# Nanobody substitutions at the interface with hydroxypyruvate isomerase

The target is hydroxypyruvate isomerase from Puniceispirillum, possibly a single domain of it.

Target sequence: MKAVYIFMASLWLVIMPHHVSASNLDAVTKAQLQTTMITFLEEAADEAGAFGVIERDTGVRVAVFPGAIHPRIIPYGTDYFLCIEMFDAAGKKYEADFLVRNGTNGWMVVDVMMNQRDLLRKAIANSGS

Starting nanobody, numbered sequentially along the chain: QVQLQESGGGLVQAGGSLRLSCAASGSIDDVALMGWYRQAPGKQREFVAISAVDKTLYAGSVKGRFTISRDNAKNTVYLQMNSLEPEDTAVYYCNVAQDWDMYWGQGTQVTVSA

Backbone model:
């Protein structure tokens, strides 16, 4: 039991900014961020509900559809990352991470990272927030 | 822990309507994402509709025919399905996404006959 507490406390300290910062957001801000991402998805989708992504390895444009929308909200400076899964027609999973910023005209999506979770982890580790 | 219970599935002729319900038990955040997904035999699970607090998102294939609504006081999400087509035949799953977790129901079968 003590080892589990110490291990969890150490893990908590390593990832604390992510979990603690996300759990400290009030409900209004969480709703605004989620609404901003969902509005972007609605406006960017074609008639079939698909999004076009360009695969980095091949340069090929692939149609993807929303899968599970993960409720994780990760602070990045004054911005926030919101994360979802997407899938192509063959069932290949794409991890989509949306950077959301409170700009001059309100919250907006200012960057989309597809299948770049290693880069996301590096960005979070370097932000100090 | 959250548990989800779907109801309202069944057999209906093309052009008909069904209303699905999903009651969530346990602690649900006011800003939880609640939604409906479906899986036809031999196909991938696909998104149908998602409700955030003040915004909805629909799959293109169901837009205009399906309407998601939620009752936060009852922790319940609904899917009104109109103008059903045989291609809507699938198991429909309720989903709640909050914090670091996603919860799925057991599914309810919807079958649309020609």
């Amino acid at each position: 039991m003590k080892a589990v507490y110490i291990f969890m406390a150490s893990l908590w300290l390593v990832i604390m900014p992510h979990h603690v910062s996300a759990s400290n957001l009030d409900a209004v801000t969480k709703a605004q961020l989620q609404t901003t991402m969902i509005t972007f998805l609605e406006e960017a989708a074609d008639e079939a509900g698909a999004f076009g992504v360009i695969e980095r390895d091949t340069g090929v444009r692939v149609a993807v559809f929303p899968g599970a929308i993960h409720p994780r909200i990760i602070p990045y400076g004054t911005d926030y990352f919101l994360c979802i899964e997407m899938f192509d027609a063959a069932g290949k999973k794409y991890e989509a991470d949306f950077l959301v910023r409170n700009g001059t005209n309100g919250w907006m999506v200012v960057d989309v990272m597809m299948n770049q979770r290693d880069l996301l982890r590096k960005a979070i580790a370097n932000s100090g927030s | 822990q959250v548990q989800l219970q779907e109801s309202g599935g069944g057999l209906v002729q093309a052009g008909g309507s069904l209303r699905l319900s999903c009651a969530a038990s346990g602690s649900i955040d006011d800003v939880a994402l609640m939604g409906w997904y479906r899986q036809a035999p031999g196909k991938q699970r696909e998104f149908v509709a998602i409700s955030a607090v003040d915004k909805t998102l629909y799959a293109g294939s169901v837009k205009g025919r399906f309407t998601i609504s939620r009752d936060n006081a009852k922790n319940t999400v609904y899917l009104q399905m109109n103008s059903l087509e045989p291609e809507d035949t699938a198991v429909y799953y309720c989903n709640v996404a909050q914090d670091w977790d996603m919860y799925w129901g057991q599914g309810t079968q919807v079958t649309v006959s020609a």

All structures and effects here are computed rather than measured, and come from comparing predicted interfaces.

## CDR2 and CDR3 side chains

Round 1 puts valine in place of the binder's Leu57, in CDR2, and is predicted to diminish binding sharply. In the parent, the best design so far, the leucine rests against Leu41 and Glu42 on a target helix. With valine, the model finds no reliable placement for the nanobody. A shorter side chain that branches next to the backbone may fit this surface poorly.

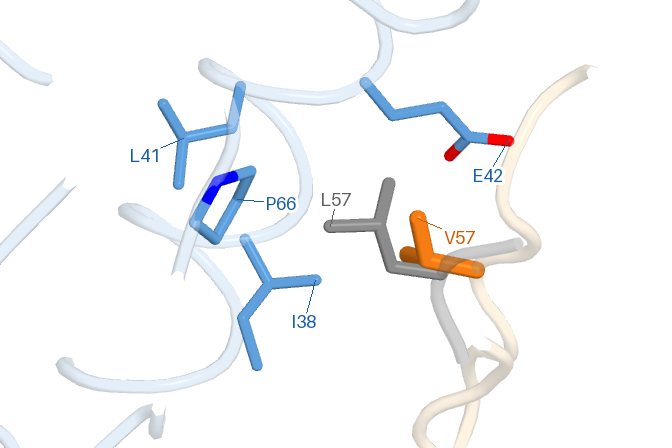
Valine in place of Leu57 near target Ile38, Leu41, Glu42 and Pro66, with the old side chain gray, the new one orange and target residues blue. These views use one predicted model apiece and draw its polar contacts as dashes; the text goes by what most predictions agree on, which may be fewer bonds.

With glycine in place of the binder's Asp99, in CDR3, the modelled interface deteriorates in round 2. The aspartate only grazes target Pro71 and Arg72, yet the variant's docking is uncertain. The contacts do not explain this, although glycine could make the loop too flexible.

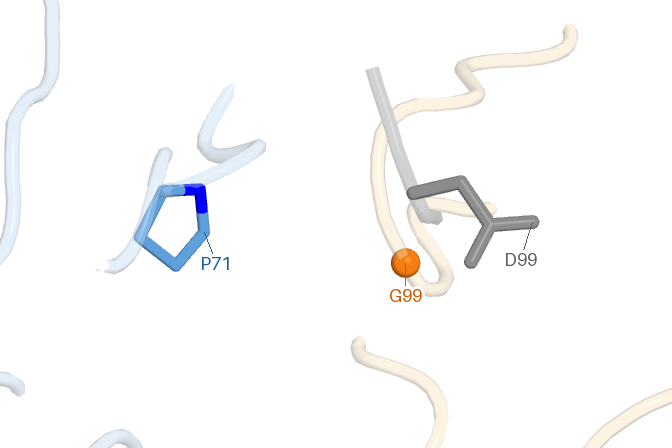
Glycine in place of Asp99, with target Pro71.

Round 3, arginine in place of the binder's Lys55 in CDR2, is disfavored by the calculation. The lysine lies along Thr35, Ile38 and Thr39 of the target helix and forms a salt bridge with Glu42. Arginine keeps the charge but yields no dependable complex, suggesting that its broad, flat tip suits the site less well.

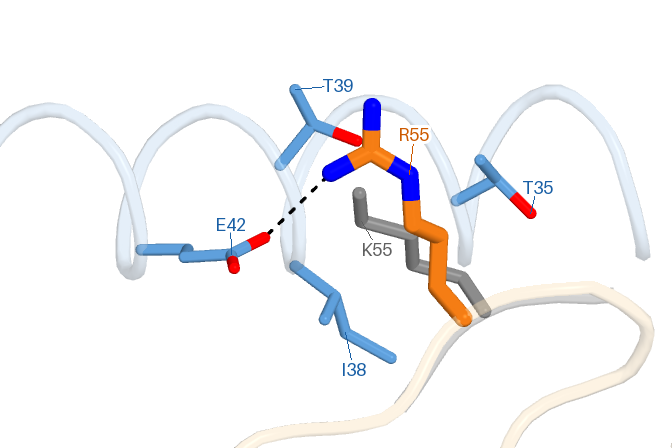
Arginine in place of Lys55, with target Thr35, Ile38, Thr39 and Glu42.

## CDR1 between the target's helix and loop

Tyrosine in place of the binder's Leu33 is predicted to boost binding greatly in round 4. The leucine touches Gln34 on the target helix and Ile69 in a target loop. Tyrosine keeps both and also reaches Pro71, whose ring is a good partner for an aromatic side chain. Nearby, the binder's Val31 gains a backbone hydrogen bond to target Gln34 and loses contact with Ala31. Fuller packing between helix and loop probably accounts for the gain, and Tyr33 is carried forward.

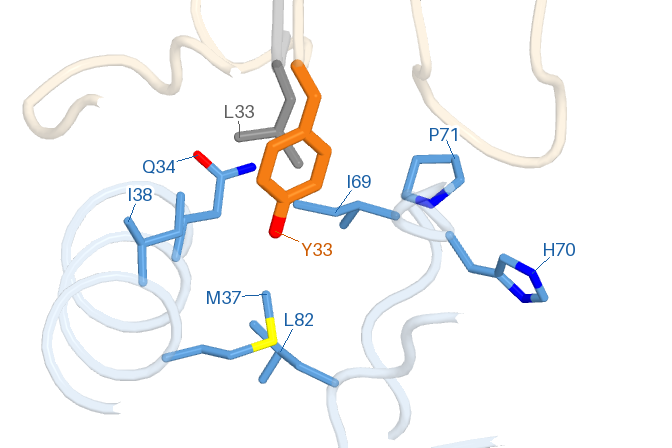
Tyrosine in place of Leu33, with target residues including Gln34, Ile69 and Pro71.

Round 5 tries tryptophan in place of the new Tyr33, and the modelled interface deteriorates severely. Whereas tyrosine spans target Gln34, Ile69 and Pro71, tryptophan leaves the binding arrangement unresolved. Its double ring may be too large for the space.

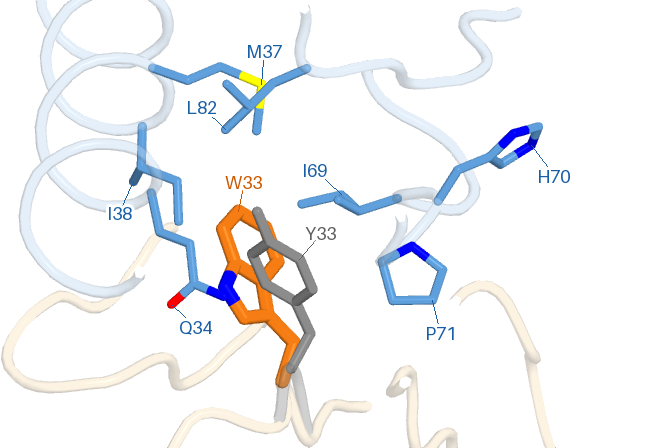
Tryptophan in place of Tyr33, laid onto the parent's pose, with target residues including Gln34, Ile69 and Pro71.

## CDR3 beside target Pro71 and Arg72

The calculation strongly disfavors round 6, tyrosine in place of the binder's Asp99. The aspartate's light contact with target Pro71 and Arg72 gives way to a complex that cannot be modelled with confidence. Together with the glycine result, this hints that the position suits a compact polar side chain.

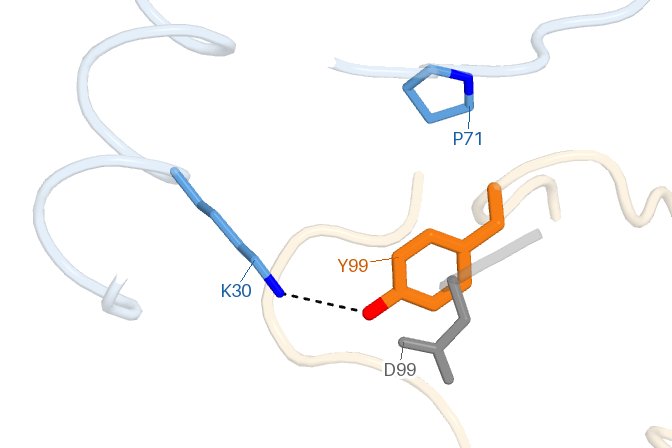
Tyrosine in place of Asp99, with target Lys30 and Pro71.

In round 7, aspartate in place of the binder's Trp100 improves the modelled interface. Both residues lie against target Arg72, so the contacts alone do not explain the difference. A negative charge plausibly complements the arginine better than a bulky aromatic ring does. Asp100 joins Tyr33 in the parent.

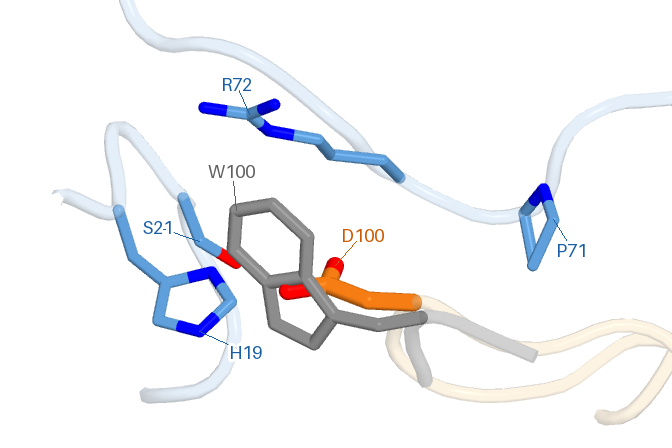
Aspartate in place of Trp100, with target His19, Ser21, Pro71 and Arg72.

## Along the helix and the neighboring loop

Round 8 introduces tyrosine in place of the binder's Ala52, in CDR2, and predicted binding falls steeply. The alanine only brushes target Gln34 and Ile38. Tyrosine presses against Gln34, Thr35 and Ile38 and hydrogen-bonds to the backbone of target Ala31, but the nanobody shifts. New contacts form with target Ala48, Ile69 and His70, while the binder's Val31 loses its packing on Ala27 and Lys30 and its backbone bond to Gln34. The ring appears to win contacts at the expense of CDR1's fit on the helix.

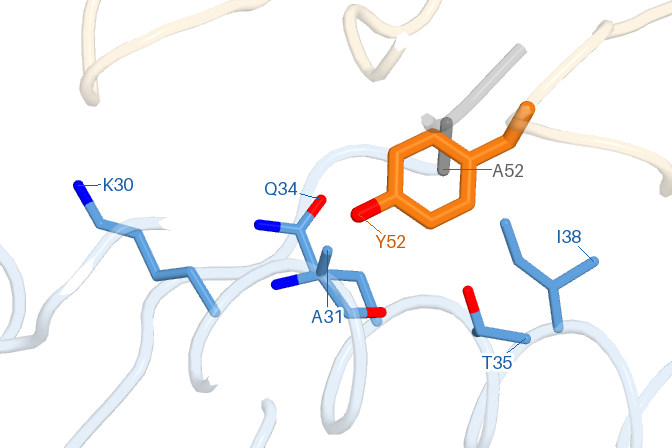
Tyrosine in place of Ala52, with target Lys30, Ala31, Gln34, Thr35 and Ile38.

Isoleucine in place of the binder's Gln98, in CDR3, is disfavored in round 9. Neither side chain does more than skim target Pro71. Elsewhere, the binder's Val31 regains target Ala31, but its Lys55 loses the salt bridge to Glu42 and its Met102 leaves His70. The cost may be indirect, perhaps through a change in the shape of CDR3.

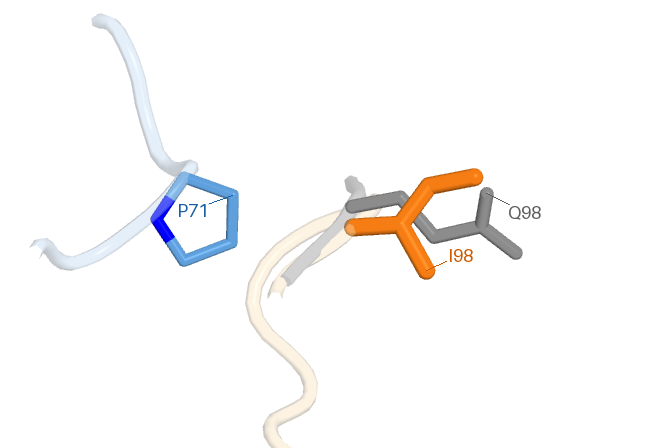
Isoleucine in place of Gln98, with target Pro71.

For round 10, isoleucine in place of the binder's Leu57, the modelled interface deteriorates markedly. In this parent, leucine touches target Glu42 and Pro66, linking the helix to a strand. Isoleucine keeps Glu42 but trades Pro66 for Ile38. Because the two side chains are isomers, shape is the likely cause: like valine, isoleucine branches next to the backbone.

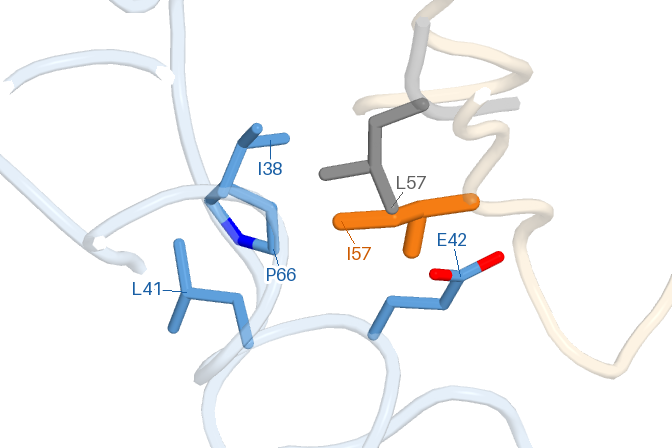
Isoleucine in place of Leu57, with target Ile38, Leu41, Glu42 and Pro66.

Round 11 has aspartate in place of the binder's Tyr33 and is predicted to diminish binding greatly. Aspartate retains target Ile69 but misses Gln34 and Pro71. The binder's Val31 also loses its backbone bond to Gln34, Val53 leaves target Ala31, and Asp100 leaves Arg72. Added packing by the binder's Phe47 and Ile50 on target Phe65, Pro66 and Gly67 does not compensate. A short, charged group seems ill suited to the largely nonpolar space that tyrosine fills.

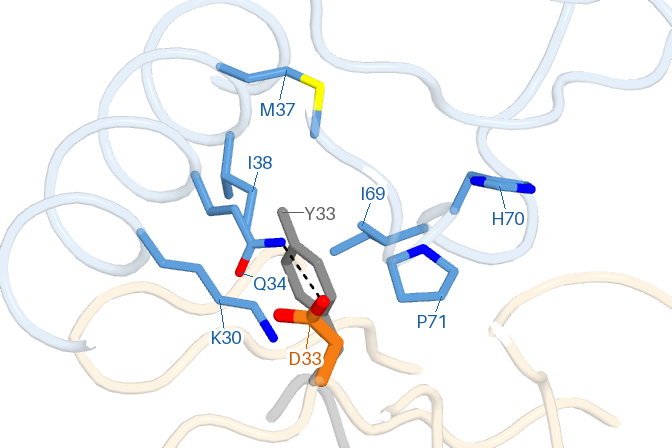
Aspartate in place of Tyr33, with target residues including Gln34, Ile69 and Pro71.

## The base of CDR3

Isoleucine in place of the binder's Ala97 is heavily disfavored in round 12. The alanine's methyl group sits against target Pro71, and the larger residue gives no trustworthy docked structure. There is probably little spare room here.

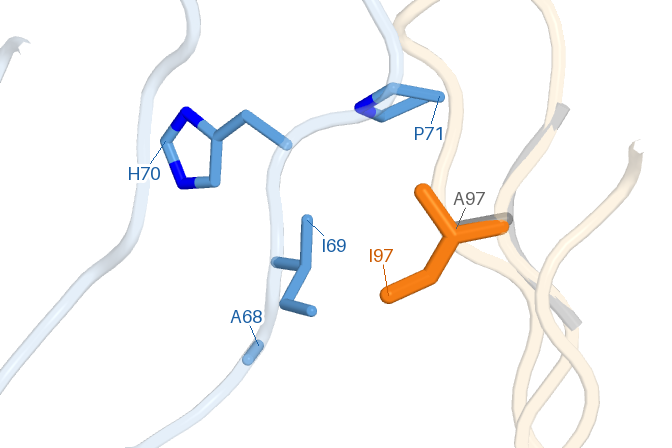
Isoleucine in place of Ala97, laid onto the parent's pose, with target Ala68, Ile69, His70 and Pro71.

Round 13 places tyrosine in place of the binder's Asn95 and is predicted to boost binding. Asparagine makes no consistent target contact, whereas tyrosine hydrogen-bonds to the backbone of Ile69, presumably thanks to its longer reach. The binder's Asp99 gains a salt bridge with target Lys30, and its Val31 and Val53 pick up target Ala31 and Thr35, respectively. The bridge from its Lys55 to target Glu42 is lost, so that pairing seems dispensable. Tyr95 is kept alongside Tyr33 and Asp100.

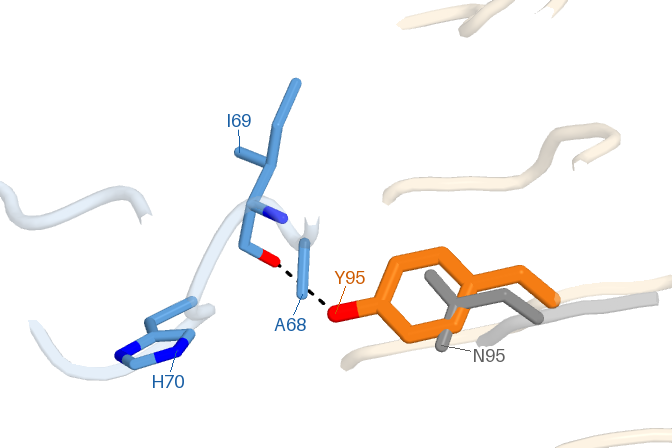
Tyrosine in place of Asn95, with target Ala68, Ile69 and His70.

## Contacts at either end of the target helix

Valine in place of the binder's Leu57, now on the updated parent, makes the modelled interface deteriorate sharply in round 14. Leucine here contacts target Leu41 and Glu42, while the valine variant again has no well-defined position on the target. The gains elsewhere do not appear to relax the preference for leucine.

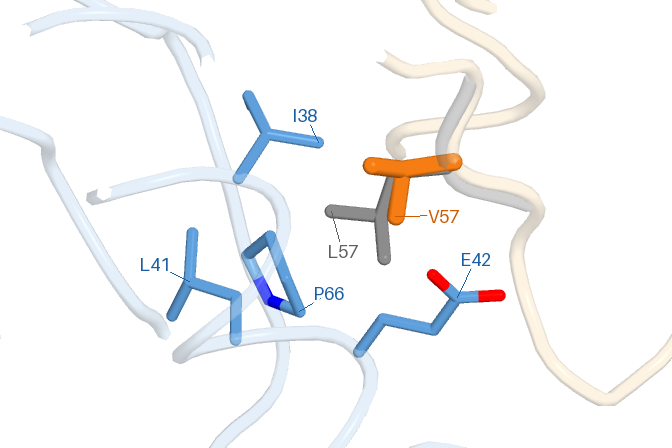
Valine in place of Leu57, laid onto the parent's pose, with target Ile38, Leu41, Glu42 and Pro66.

In round 15, asparagine in place of the binder's Asp99 leaves predicted binding essentially unchanged. The aspartate has a salt bridge to target Lys30 and a main-chain hydrogen bond with Arg72, whereas asparagine merely grazes Pro71. The binder's Val31 and Val53 lose target Ala31 and Thr35, but its Tyr33 gains Ile38, and its Lys55 recovers Thr39 and the bridge to Glu42. These changes may offset each other, and size and polarity seem to matter more at position 99 than charge. The parent keeps Asp99.

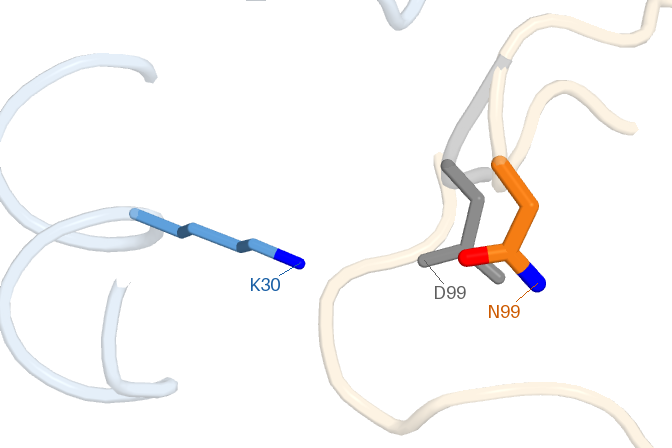
Asparagine in place of Asp99, with target Lys30.

## What the predictions favor against this target

The best design comes from round 13 and carries Tyr33, Tyr95 and Asp100. Its interface is modelled with confidence, and it is predicted to bind far better than the starting nanobody.

Final sequence: QVQLQESGGGLVQAGGSLRLSCAASGSIDDVAYMGWYRQAPGKQREFVAISAVDKTLYAGSVKGRFTISRDNAKNTVYLQMNSLEPEDTAVYYCYVAQDDDMYWGQGTQVTVSA

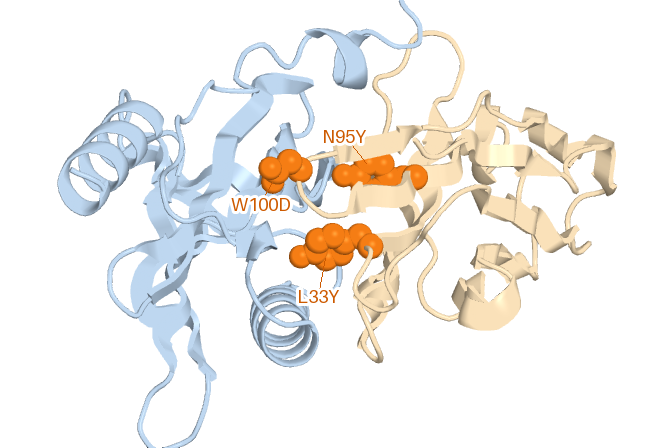
The whole final complex, with the target pale blue, the binder pale orange and side chains that differ from the start shown as orange spheres.

The predictions favor a binder that holds both the target helix from Ala27 to Glu42 and the strand and loop from Pro66 to Arg72. Tyrosine at binder position 33 links the two, surpassing leucine, while tryptophan and aspartate fare much worse. On the helix, the calculation prefers leucine at binder position 57, lysine over arginine at 55, and a small residue at 52. The binder's Val31 and Val53 also contact the helix, and its Tyr37, Phe47, Ile50 and Met102 cover the strand and loop, though none of these was varied.

In CDR3, the predictions favor tyrosine at 95 to reach the backbone of target Ile69, alanine at 97 against Pro71, and aspartate at 100, which forms a salt bridge with Arg72 in the final model. Glutamine is preferred to isoleucine at 98, and either aspartate or asparagine serves at 99. They argue against bulk at binder positions 52, 97 and 99, glycine at 99, and branching next to the backbone at 57.